Client: A leucine flanked by glutamates stands out at the binding site of my target, a DUF4259 domain-containing protein from Bacillales. What does a site like this ask of a 64-residue minibinder?

The target sequence, possibly one domain of the protein, is: MGSWGKASLESDEGLDVLEALIKYVVDRESVKLKDLITHYRELGLLSEDPEEEDYLYDNTAIALAEIVCAYIENGKTKYEELSGLKEIVWETEELLELKQLVQQVLDNKGGERELYELREDDSDWMKHMENVIRILSKRI

The starting binder is: QPNSIPGIQEEIRGRARRRKEEREIIKRIADRLLEILLEAGAGPPEEIRRVVKRILAELLKAYV

Backbone model:
């Protein structure tokens, strides 16, 4: 809710993900993806249960994936506040976990995902989601 | 604890809770609209459900 583009980072939920990341990596040049996922769960922005359906959790997973994709493709994001963060370190297992969290939204797993129902007729969103999955898959 | 500042955590959780509550209010309004339109026989039920779903989607995207 409160969105202005196809990306989850272009929403109120995405801005909270970004704010949390910026504060987490203050004065760090490197962070582990595993630690980011844990941190978002501690904040209540991701569920401990990966199958739990929620508009917040789905947007968090997608926004984090969008950030990771930026590091995969460009080695950075467009956000000046993250310019000090030079890398996100991941194991293949963590990228696969993140890809699965994104894929379940695109597949409407569970049949009643609020974000999917909001966006299912938005072709730009569908292409964006497919692109996020494609980029993550490059390193799996 | 620089990675888990209680004030920031509460602010993020509070905003998320308020947005969720607002979405639930909008959903309840849409449910009531659907009931009214179906009872009034405003058109084929399948078409009414599709239109109300579209209205709900637009309201949820626009609400800040």
């Amino acid at each position: 809710m409160g969105s202005w583009g196809k990306a989850s980072l272009e929403s109120d939920e995405g801005l909270d993900v970004l704010e949390a990341l910026i504060k987490y990596v203050v004065d760090r040049e490197s962070v582990k993806l595993k630690d980011l996922i844990t941190h978002y769960r501690e904040l209540g922005l991701l569920s401990e249960d990966p199958e739990e359906e929620d508009y917040l959790y789905d947007n968090t997973a997608i926004a984090l994936a969008e950030i990771v994709c930026a590091y995969i493709e460009n080695g950075k994001t467009k956000y000046e506040e993250l310019s000090g963060l030079k890398e996100i370190v991941w194991e293949t297992e963590e990228l696969l976990e993140l890809k699965q969290l994104v894929q379940q939204v695109l597949d409407n797993k569970g049949g009643e995902r609020e974000l999917y129902e909001l966006r299912e007729d938005d072709s730009d969103w569908m292409k964006h989601m497919e692109n996020v999955i494609r980029i993550l898959s490059k390193r799996i | 604890q620089p990675n888990s500042i209680p004030g920031i955590q509460e602010e993020i959780r509070g905003r998320a809770r308020r947005r969720k509550e607002e979405r639930e209010i909008i959903k309840r309004i849409a449910d009531r609209l659907l009931e009214i339109l179906l009872e009034a026989g405003a058109g084929p039920p399948e078409e009414i459900r599709r239109v109300v779903k579209r209205i709900l989607a637009e309201l949820l995207k626009a609400y800040v």

Consultant: The structures and effects described here all come from prediction, and none rests on a binding measurement. That leucine is target Leu118, and the binder's second helix lies against it. The first helix runs along a largely acidic surface, including target Glu13, Asp16 and Glu19, broken by a nonpolar patch of target Leu43, Leu45 and Leu56. Each trial mutates the best design so far, the incumbent, and is compared with it.

Client: What does R13L, in the binder's first helix, do?

Consultant: Predicted affinity increases greatly, and this becomes the incumbent. Binder Arg13 hydrogen bonds to the backbone of target Glu42 and Leu43, whereas the leucine only brushes target Leu43, Gly44, Leu45 and Leu56. Binder Gln9 picks up a hydrogen bond to the Leu43 backbone. A compact nonpolar side chain may suit this leucine-rich patch better than a long charged one, especially with a neighbor able to satisfy the backbone.

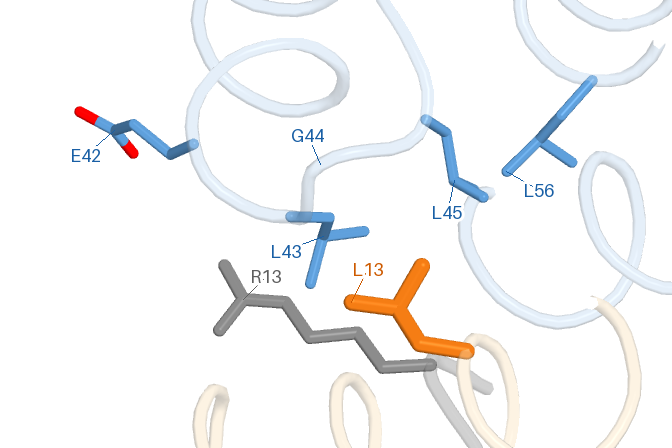
R13L is shown with the old side chain in gray, the new one in orange, and target Glu42, Leu43, Gly44, Leu45 and Leu56 in blue. These views use one predicted model apiece and draw its polar contacts as dashes; only those that persist from model to model count as bonds in the text.

Client: And K61L/A62R, near the end of the second helix?

Consultant: The pair increases predicted affinity, so both are carried forward. Binder Leu61 keeps the lysine's backbone hydrogen bond to target Ser3 and its contact with Leu118. It also rests against target Arg119, where the lysine brings a like charge close. Binder Arg62, like the alanine, only grazes the target's amino terminus, and binder Ala57 gains contact with Leu118. Relief of charge repulsion is a plausible cause, but neither mutation is tested alone.

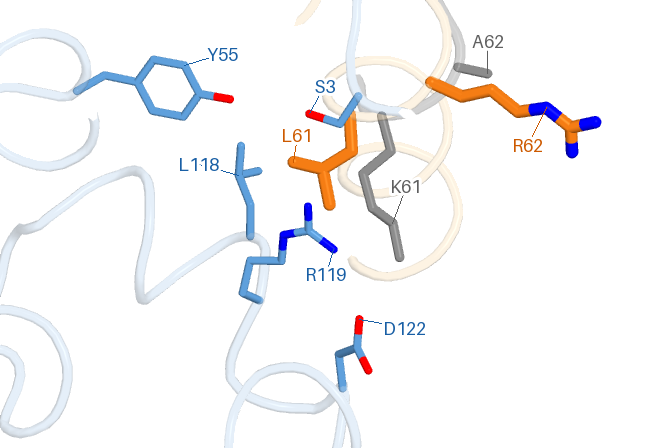
K61L/A62R is shown with target Ser3, Tyr55, Leu118, Arg119 and Asp122.

Client: How does A16F/A57G fare, with a mutation in each helix?

Consultant: There is a large decrease in predicted affinity, and the incumbent stays. Binder Phe16 touches target Leu56 just as the alanine does, while Gly57 nearly loses hold of target Leu118. The salt bridge from binder Arg23 to target Glu13 goes, as do the close contacts of binder Ile8 with target Glu19 and binder Lys27 with target Glu114. The ring may crowd the interface, or glycine may loosen its helix; this trial cannot separate the two.

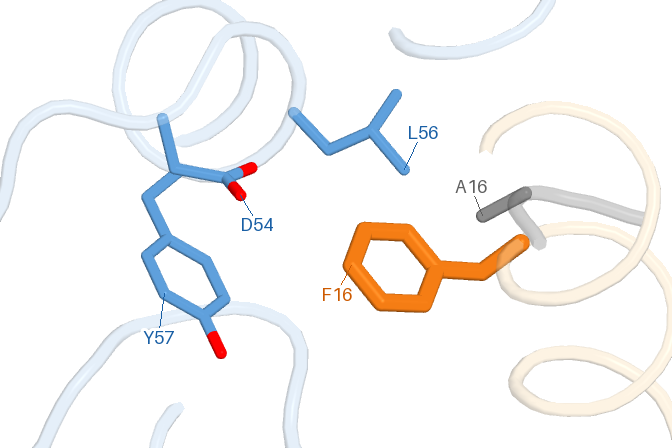
A16F is shown with target Asp54, Leu56 and Tyr57.

Client: What about L56W, in the binder's second helix?

Consultant: Predicted affinity increases, and the tryptophan joins the incumbent. The binder's leucine has no lasting contact with the target, but Trp56 lies against target Glu117 and Leu118. Its broad ring probably covers surface that leucine cannot reach. That appears to outweigh a loss elsewhere, as binder Lys27 gives up its contact and salt bridge with target Glu114.

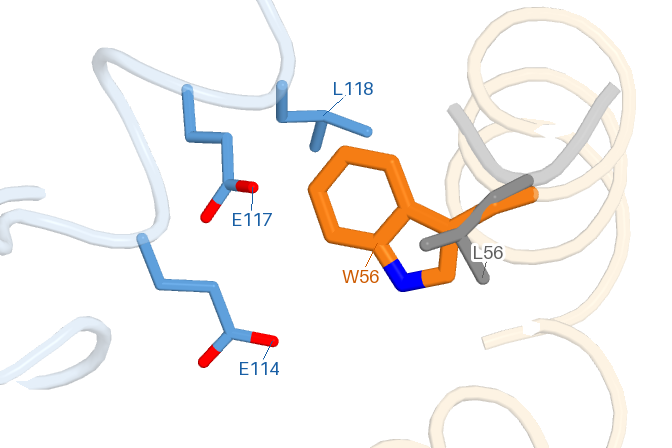
L56W is shown with target Glu114, Glu117 and Leu118.

Client: What follows from Y63L, at the binder's carboxyl end?

Consultant: Predicted affinity is essentially unchanged, so Tyr63 remains. In the incumbent this tyrosine only skims target Met1 and Gly2, and leucine does the same. The aromatic ring seems to contribute little at this edge of the interface.

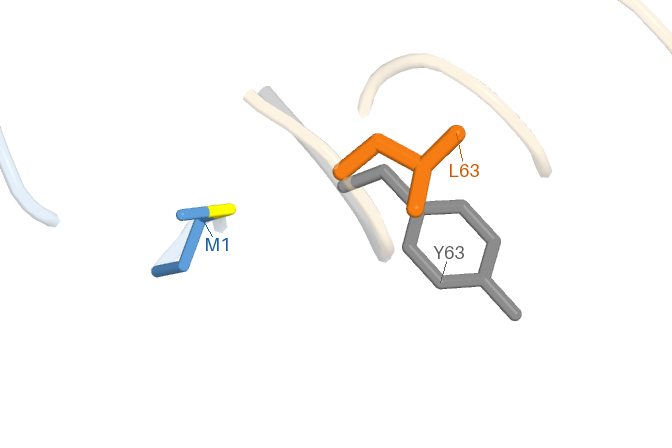
Y63L is shown with target Met1.

Client: And L60V, in the second helix?

Consultant: It increases predicted affinity and is kept. Both side chains sit against target Leu118. Elsewhere, binder Arg23 settles against target Glu114, while binder Leu13 eases away from target Gly44. The shorter valine may let the helices seat a little differently, though the contacts at position 60 do not themselves explain the gain.

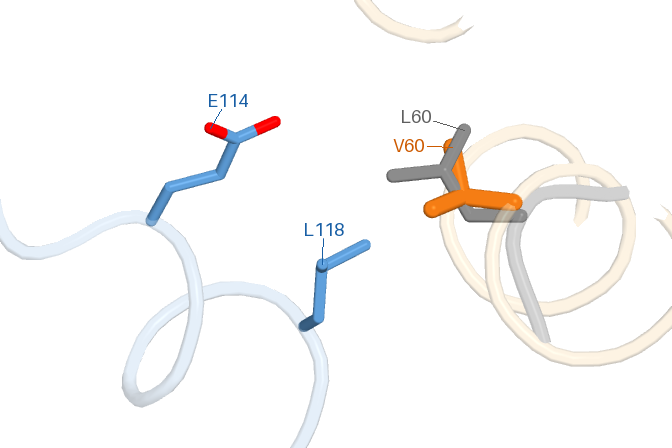
L60V is shown with target Glu114 and Leu118.

Client: What happens with E22P/W56S, in the first and second helices respectively?

Consultant: Predicted affinity decreases sharply, and neither mutation is kept. Binder Ser56 loses the tryptophan's contacts with target Glu117 and Leu118. Binder position 22 stays clear of the target either way, but proline lacks the backbone hydrogen a helix needs and could distort it. Along that helix, binder Ile8 loses contact with target Glu19, Gln9 its hydrogen bond to target Leu43, and Arg19 its close fit against target Glu13. Binder Lys27 regains its salt bridge to target Glu114, evidently without compensating. Either mutation, or both, could be responsible.

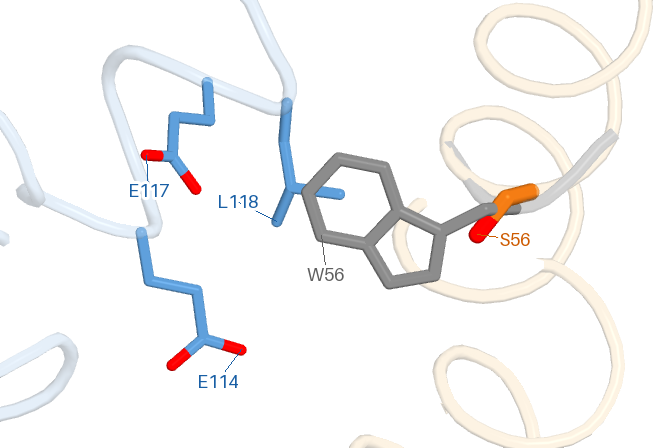
W56S is shown with target Glu114, Glu117 and Leu118.

Client: How about R23V, in the first helix?

Consultant: This brings a large decrease in predicted affinity, so the incumbent stands. Binder Arg23 lies against target Tyr55 and Glu114 and forms a salt bridge with the latter. Valine keeps only the tyrosine contact. Other contacts along the helix rearrange: binder Ile12 trades target Leu45 for Glu19, for example, and binder Gln9 loses its bond to target Leu43. The arginine's charge and reach probably help hold this helix in place.

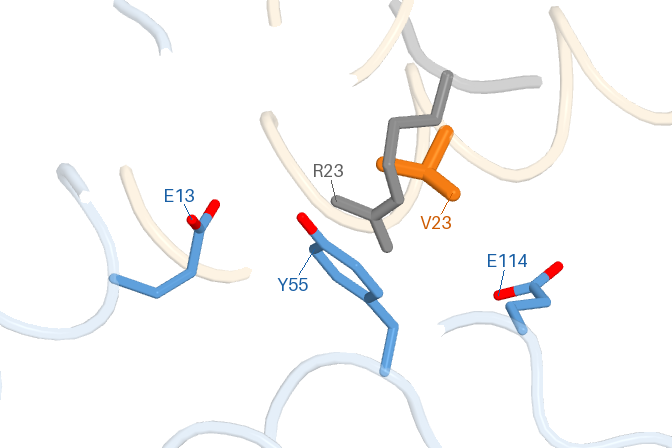
R23V is shown with target Glu13, Tyr55 and Glu114.

Client: What does I5P do, in the loop before the first helix?

Consultant: It leaves predicted affinity about where it is and is not adopted. Binder Ile5 makes only glancing contact with target His39, and proline makes none that persists. There seems little to lose here, and a loop generally accommodates proline more easily than the middle of a helix does.

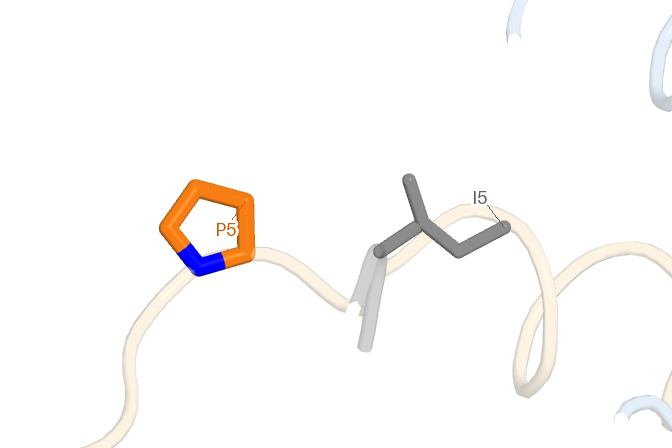
I5P is shown with the old binder laid onto the new pose and no target residue near enough to draw.

Client: And A57T, in the second helix?

Consultant: Predicted affinity holds steady, and the incumbent keeps Ala57. Threonine meets target Leu118 as alanine does. There is apparently room for a small branched side chain, but its hydroxyl finds no new partner on the target.

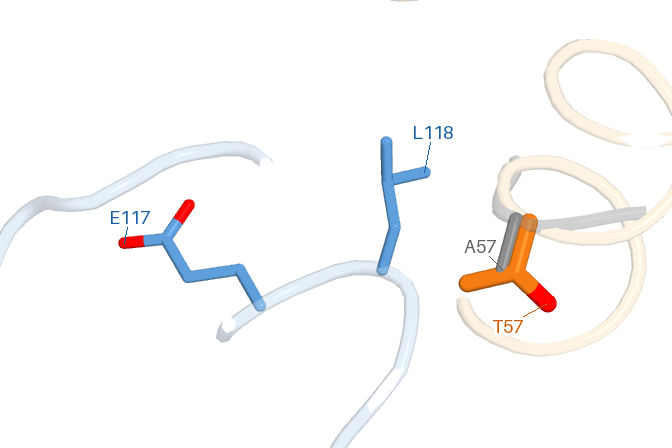
A57T is shown with target Glu117 and Leu118.

Client: What about L61F, a turn further along?

Consultant: No appreciable change in predicted affinity results, so Leu61 stays. Phenylalanine preserves the backbone hydrogen bond with target Ser3 and the contacts with target Leu118 and Arg119. It also leans on Ser3, while binder Ala57 loses touch with Leu118. These shifts may offset each other, and either nonpolar side chain seems to serve.

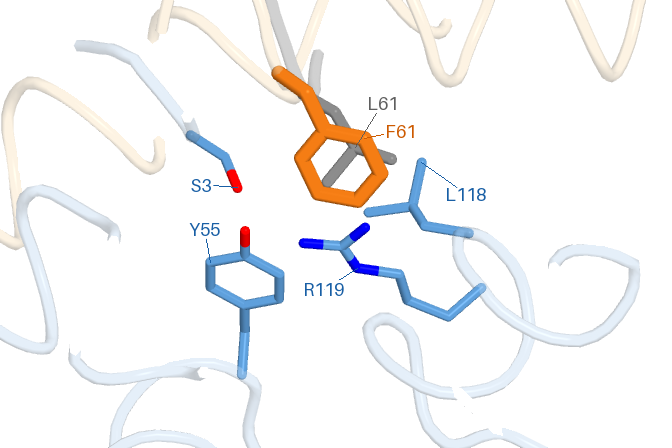
L61F is shown with target Ser3, Tyr55, Leu118 and Arg119.

Client: How does R23F, in the first helix, compare with the incumbent?

Consultant: Predicted affinity decreases steeply, and Arg23 is retained. Phenylalanine still touches target Tyr55 and Glu114 but cannot form the salt bridge. Binder Gln9 again loses its bond to target Leu43, although binder Ile12 gains contact with target Ala20, and binder Leu13 with target Leu43 and Gly44. Since small and large nonpolar replacements both fare badly, the positive charge is probably what this position needs.

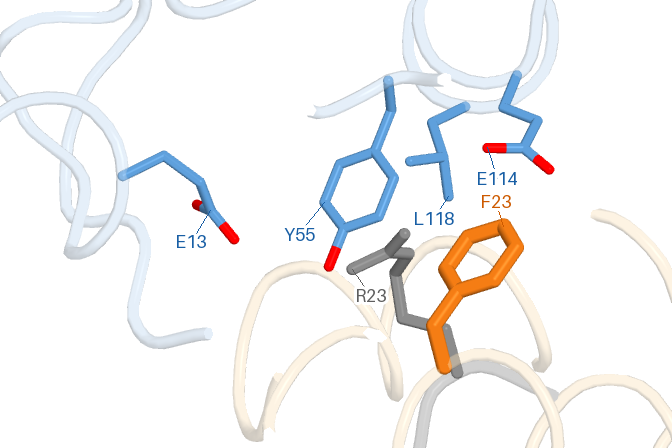
R23F is shown with target Glu13, Tyr55, Glu114 and Leu118.

Client: And W56R, in the second helix?

Consultant: Predicted affinity is about level, and Trp56 stays in the incumbent. Arginine keeps the contact with target Leu118 and replaces the ring's fit against Glu117 with salt bridges to target Glu114 and Glu117. A leucine surrounded by acids can plausibly be met by either a broad ring or a long chain with a positive tip. Both have a reach that leucine and serine lack at this position.

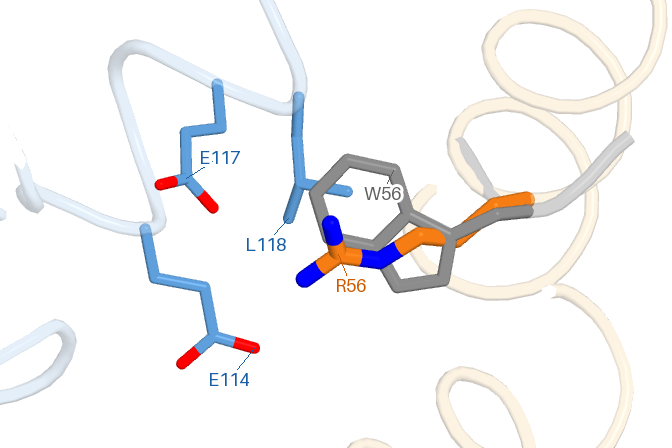
W56R is shown with target Glu114, Glu117 and Leu118.

Client: What comes of I5N, in the opening loop?

Consultant: It makes little difference to predicted affinity and is not carried forward. Asparagine gives up the isoleucine's faint touch on target His39 and finds no stable partner. Together with the proline result, this suggests that binder position 5 matters little to the interface.

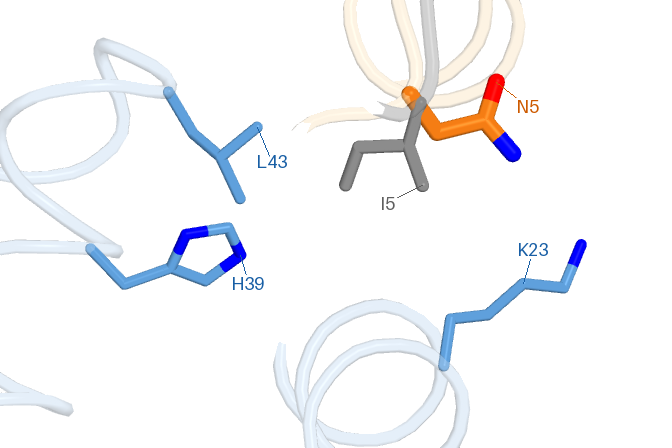
I5N is shown with target Lys23, His39 and Leu43.

Client: What does R19L do, in the first helix?

Consultant: Predicted affinity decreases, so the arginine stays. Binder Arg19 lies along target Asp12 and Glu13 and forms salt bridges with Glu13 and Asp16, whereas leucine hardly reaches Asp12 and Glu13. Neighboring arginines adjust: binder Arg23 pairs with target Glu13, and binder Arg15 moves against target Asp16 but loses its bridge to Glu19. This acidic stretch appears to want a positive side chain, in contrast to the nonpolar patch facing binder position 13.

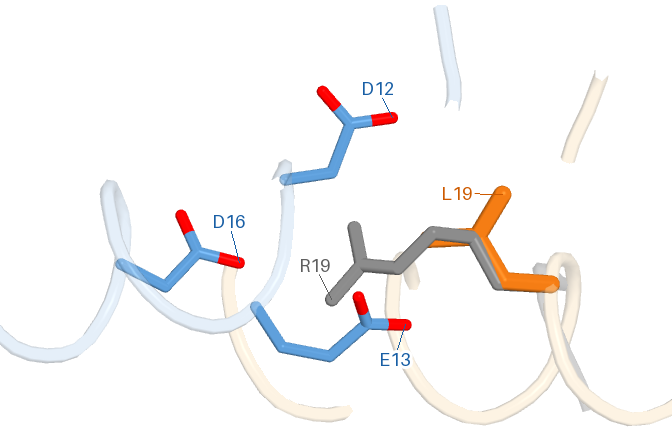
R19L is shown with target Asp12, Glu13 and Asp16.

Client: And A16M, a turn earlier?

Consultant: The mutation decreases predicted affinity and is dropped. Binder Ala16 touches only target Leu56, while methionine also reaches target Glu13, Asp16 and Leu45. More contact need not mean a better fit: the longer nonpolar chain may crowd the site or shield those acids from water. The earlier variant containing Phe16 is consistent with a preference for small size, though it carries a second mutation.

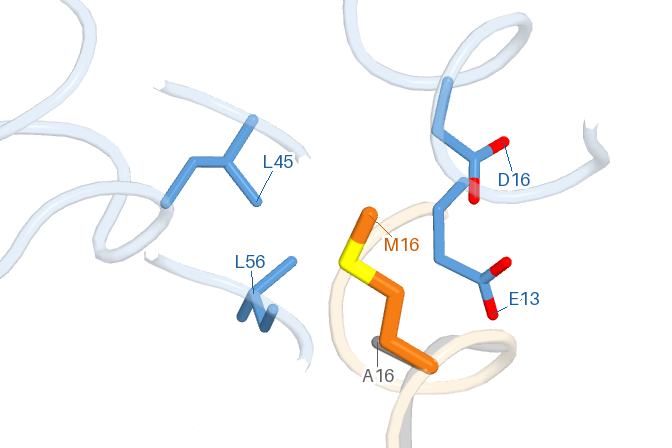
A16M is shown with target Glu13, Asp16, Leu45 and Leu56.

Client: How about E22L, also in the first helix?

Consultant: Predicted affinity barely moves, leaving the incumbent in place. Neither glutamate nor leucine holds a contact with the target. The glutamate's charge therefore looks dispensable, which suggests that the E22P/W56S result arises from proline's effect on the helix, the loss of tryptophan, or both.

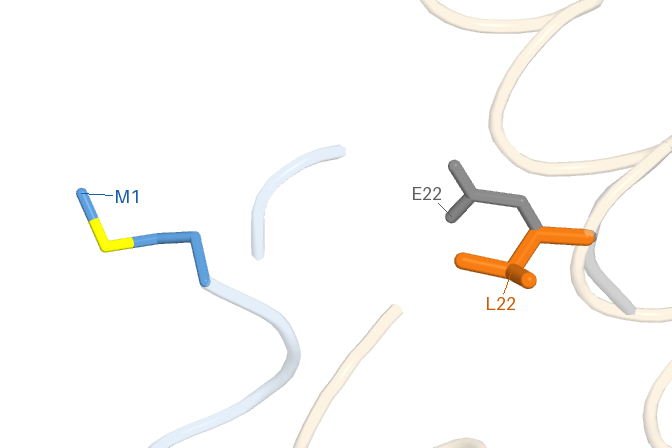
E22L is shown with target Met1.

Client: Which design comes out best overall?

Consultant: It is the one carrying R13L/L56W/L60V/K61L/A62R. Its predicted affinity is far higher than the starting binder's, and its interface is modelled with confidence.

Its sequence is: QPNSIPGIQEEILGRARRRKEEREIIKRIADRLLEILLEAGAGPPEEIRRVVKRIWAELVLRYV

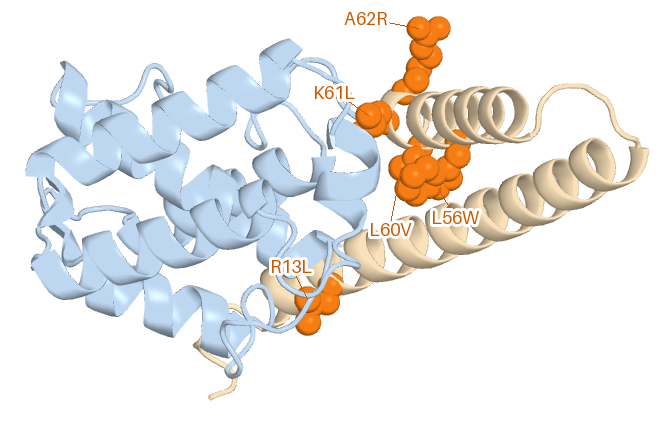
The whole final complex is shown with the target in pale blue, the binder in pale orange, and the side chains that differ from the start as orange spheres.

Client: So what does this target want from a binder?

Consultant: On the first helix, the predictions favor positive charge facing the target's acids: binder Arg19 at target Glu13 and Asp16, and above all binder Arg23 at target Glu114. Facing the target's nonpolar patch, they favor leucine over arginine at binder position 13 and a small alanine at 16. Binder Ile8, Gln9, Ile12 and Arg15 also carry the modelled interface, though no trial varies them.

On the second helix, they favor surrounding target Leu118 with a far-reaching tryptophan or arginine at binder position 56, alanine or threonine at 57, valine over leucine at 60, and leucine or phenylalanine at 61. Binder Lys53, also unvaried, adds salt bridges to target Glu120 and Asp121. Binder positions 5, 22 and 63 offer no gain in the variants tried.

The predictions argue against nonpolar replacements at binder positions 19 and 23, and against bulk at 16. Less certainly, because these mutations appear only in pairs, they also argue against serine at 56 and against putting proline or glycine within the helices.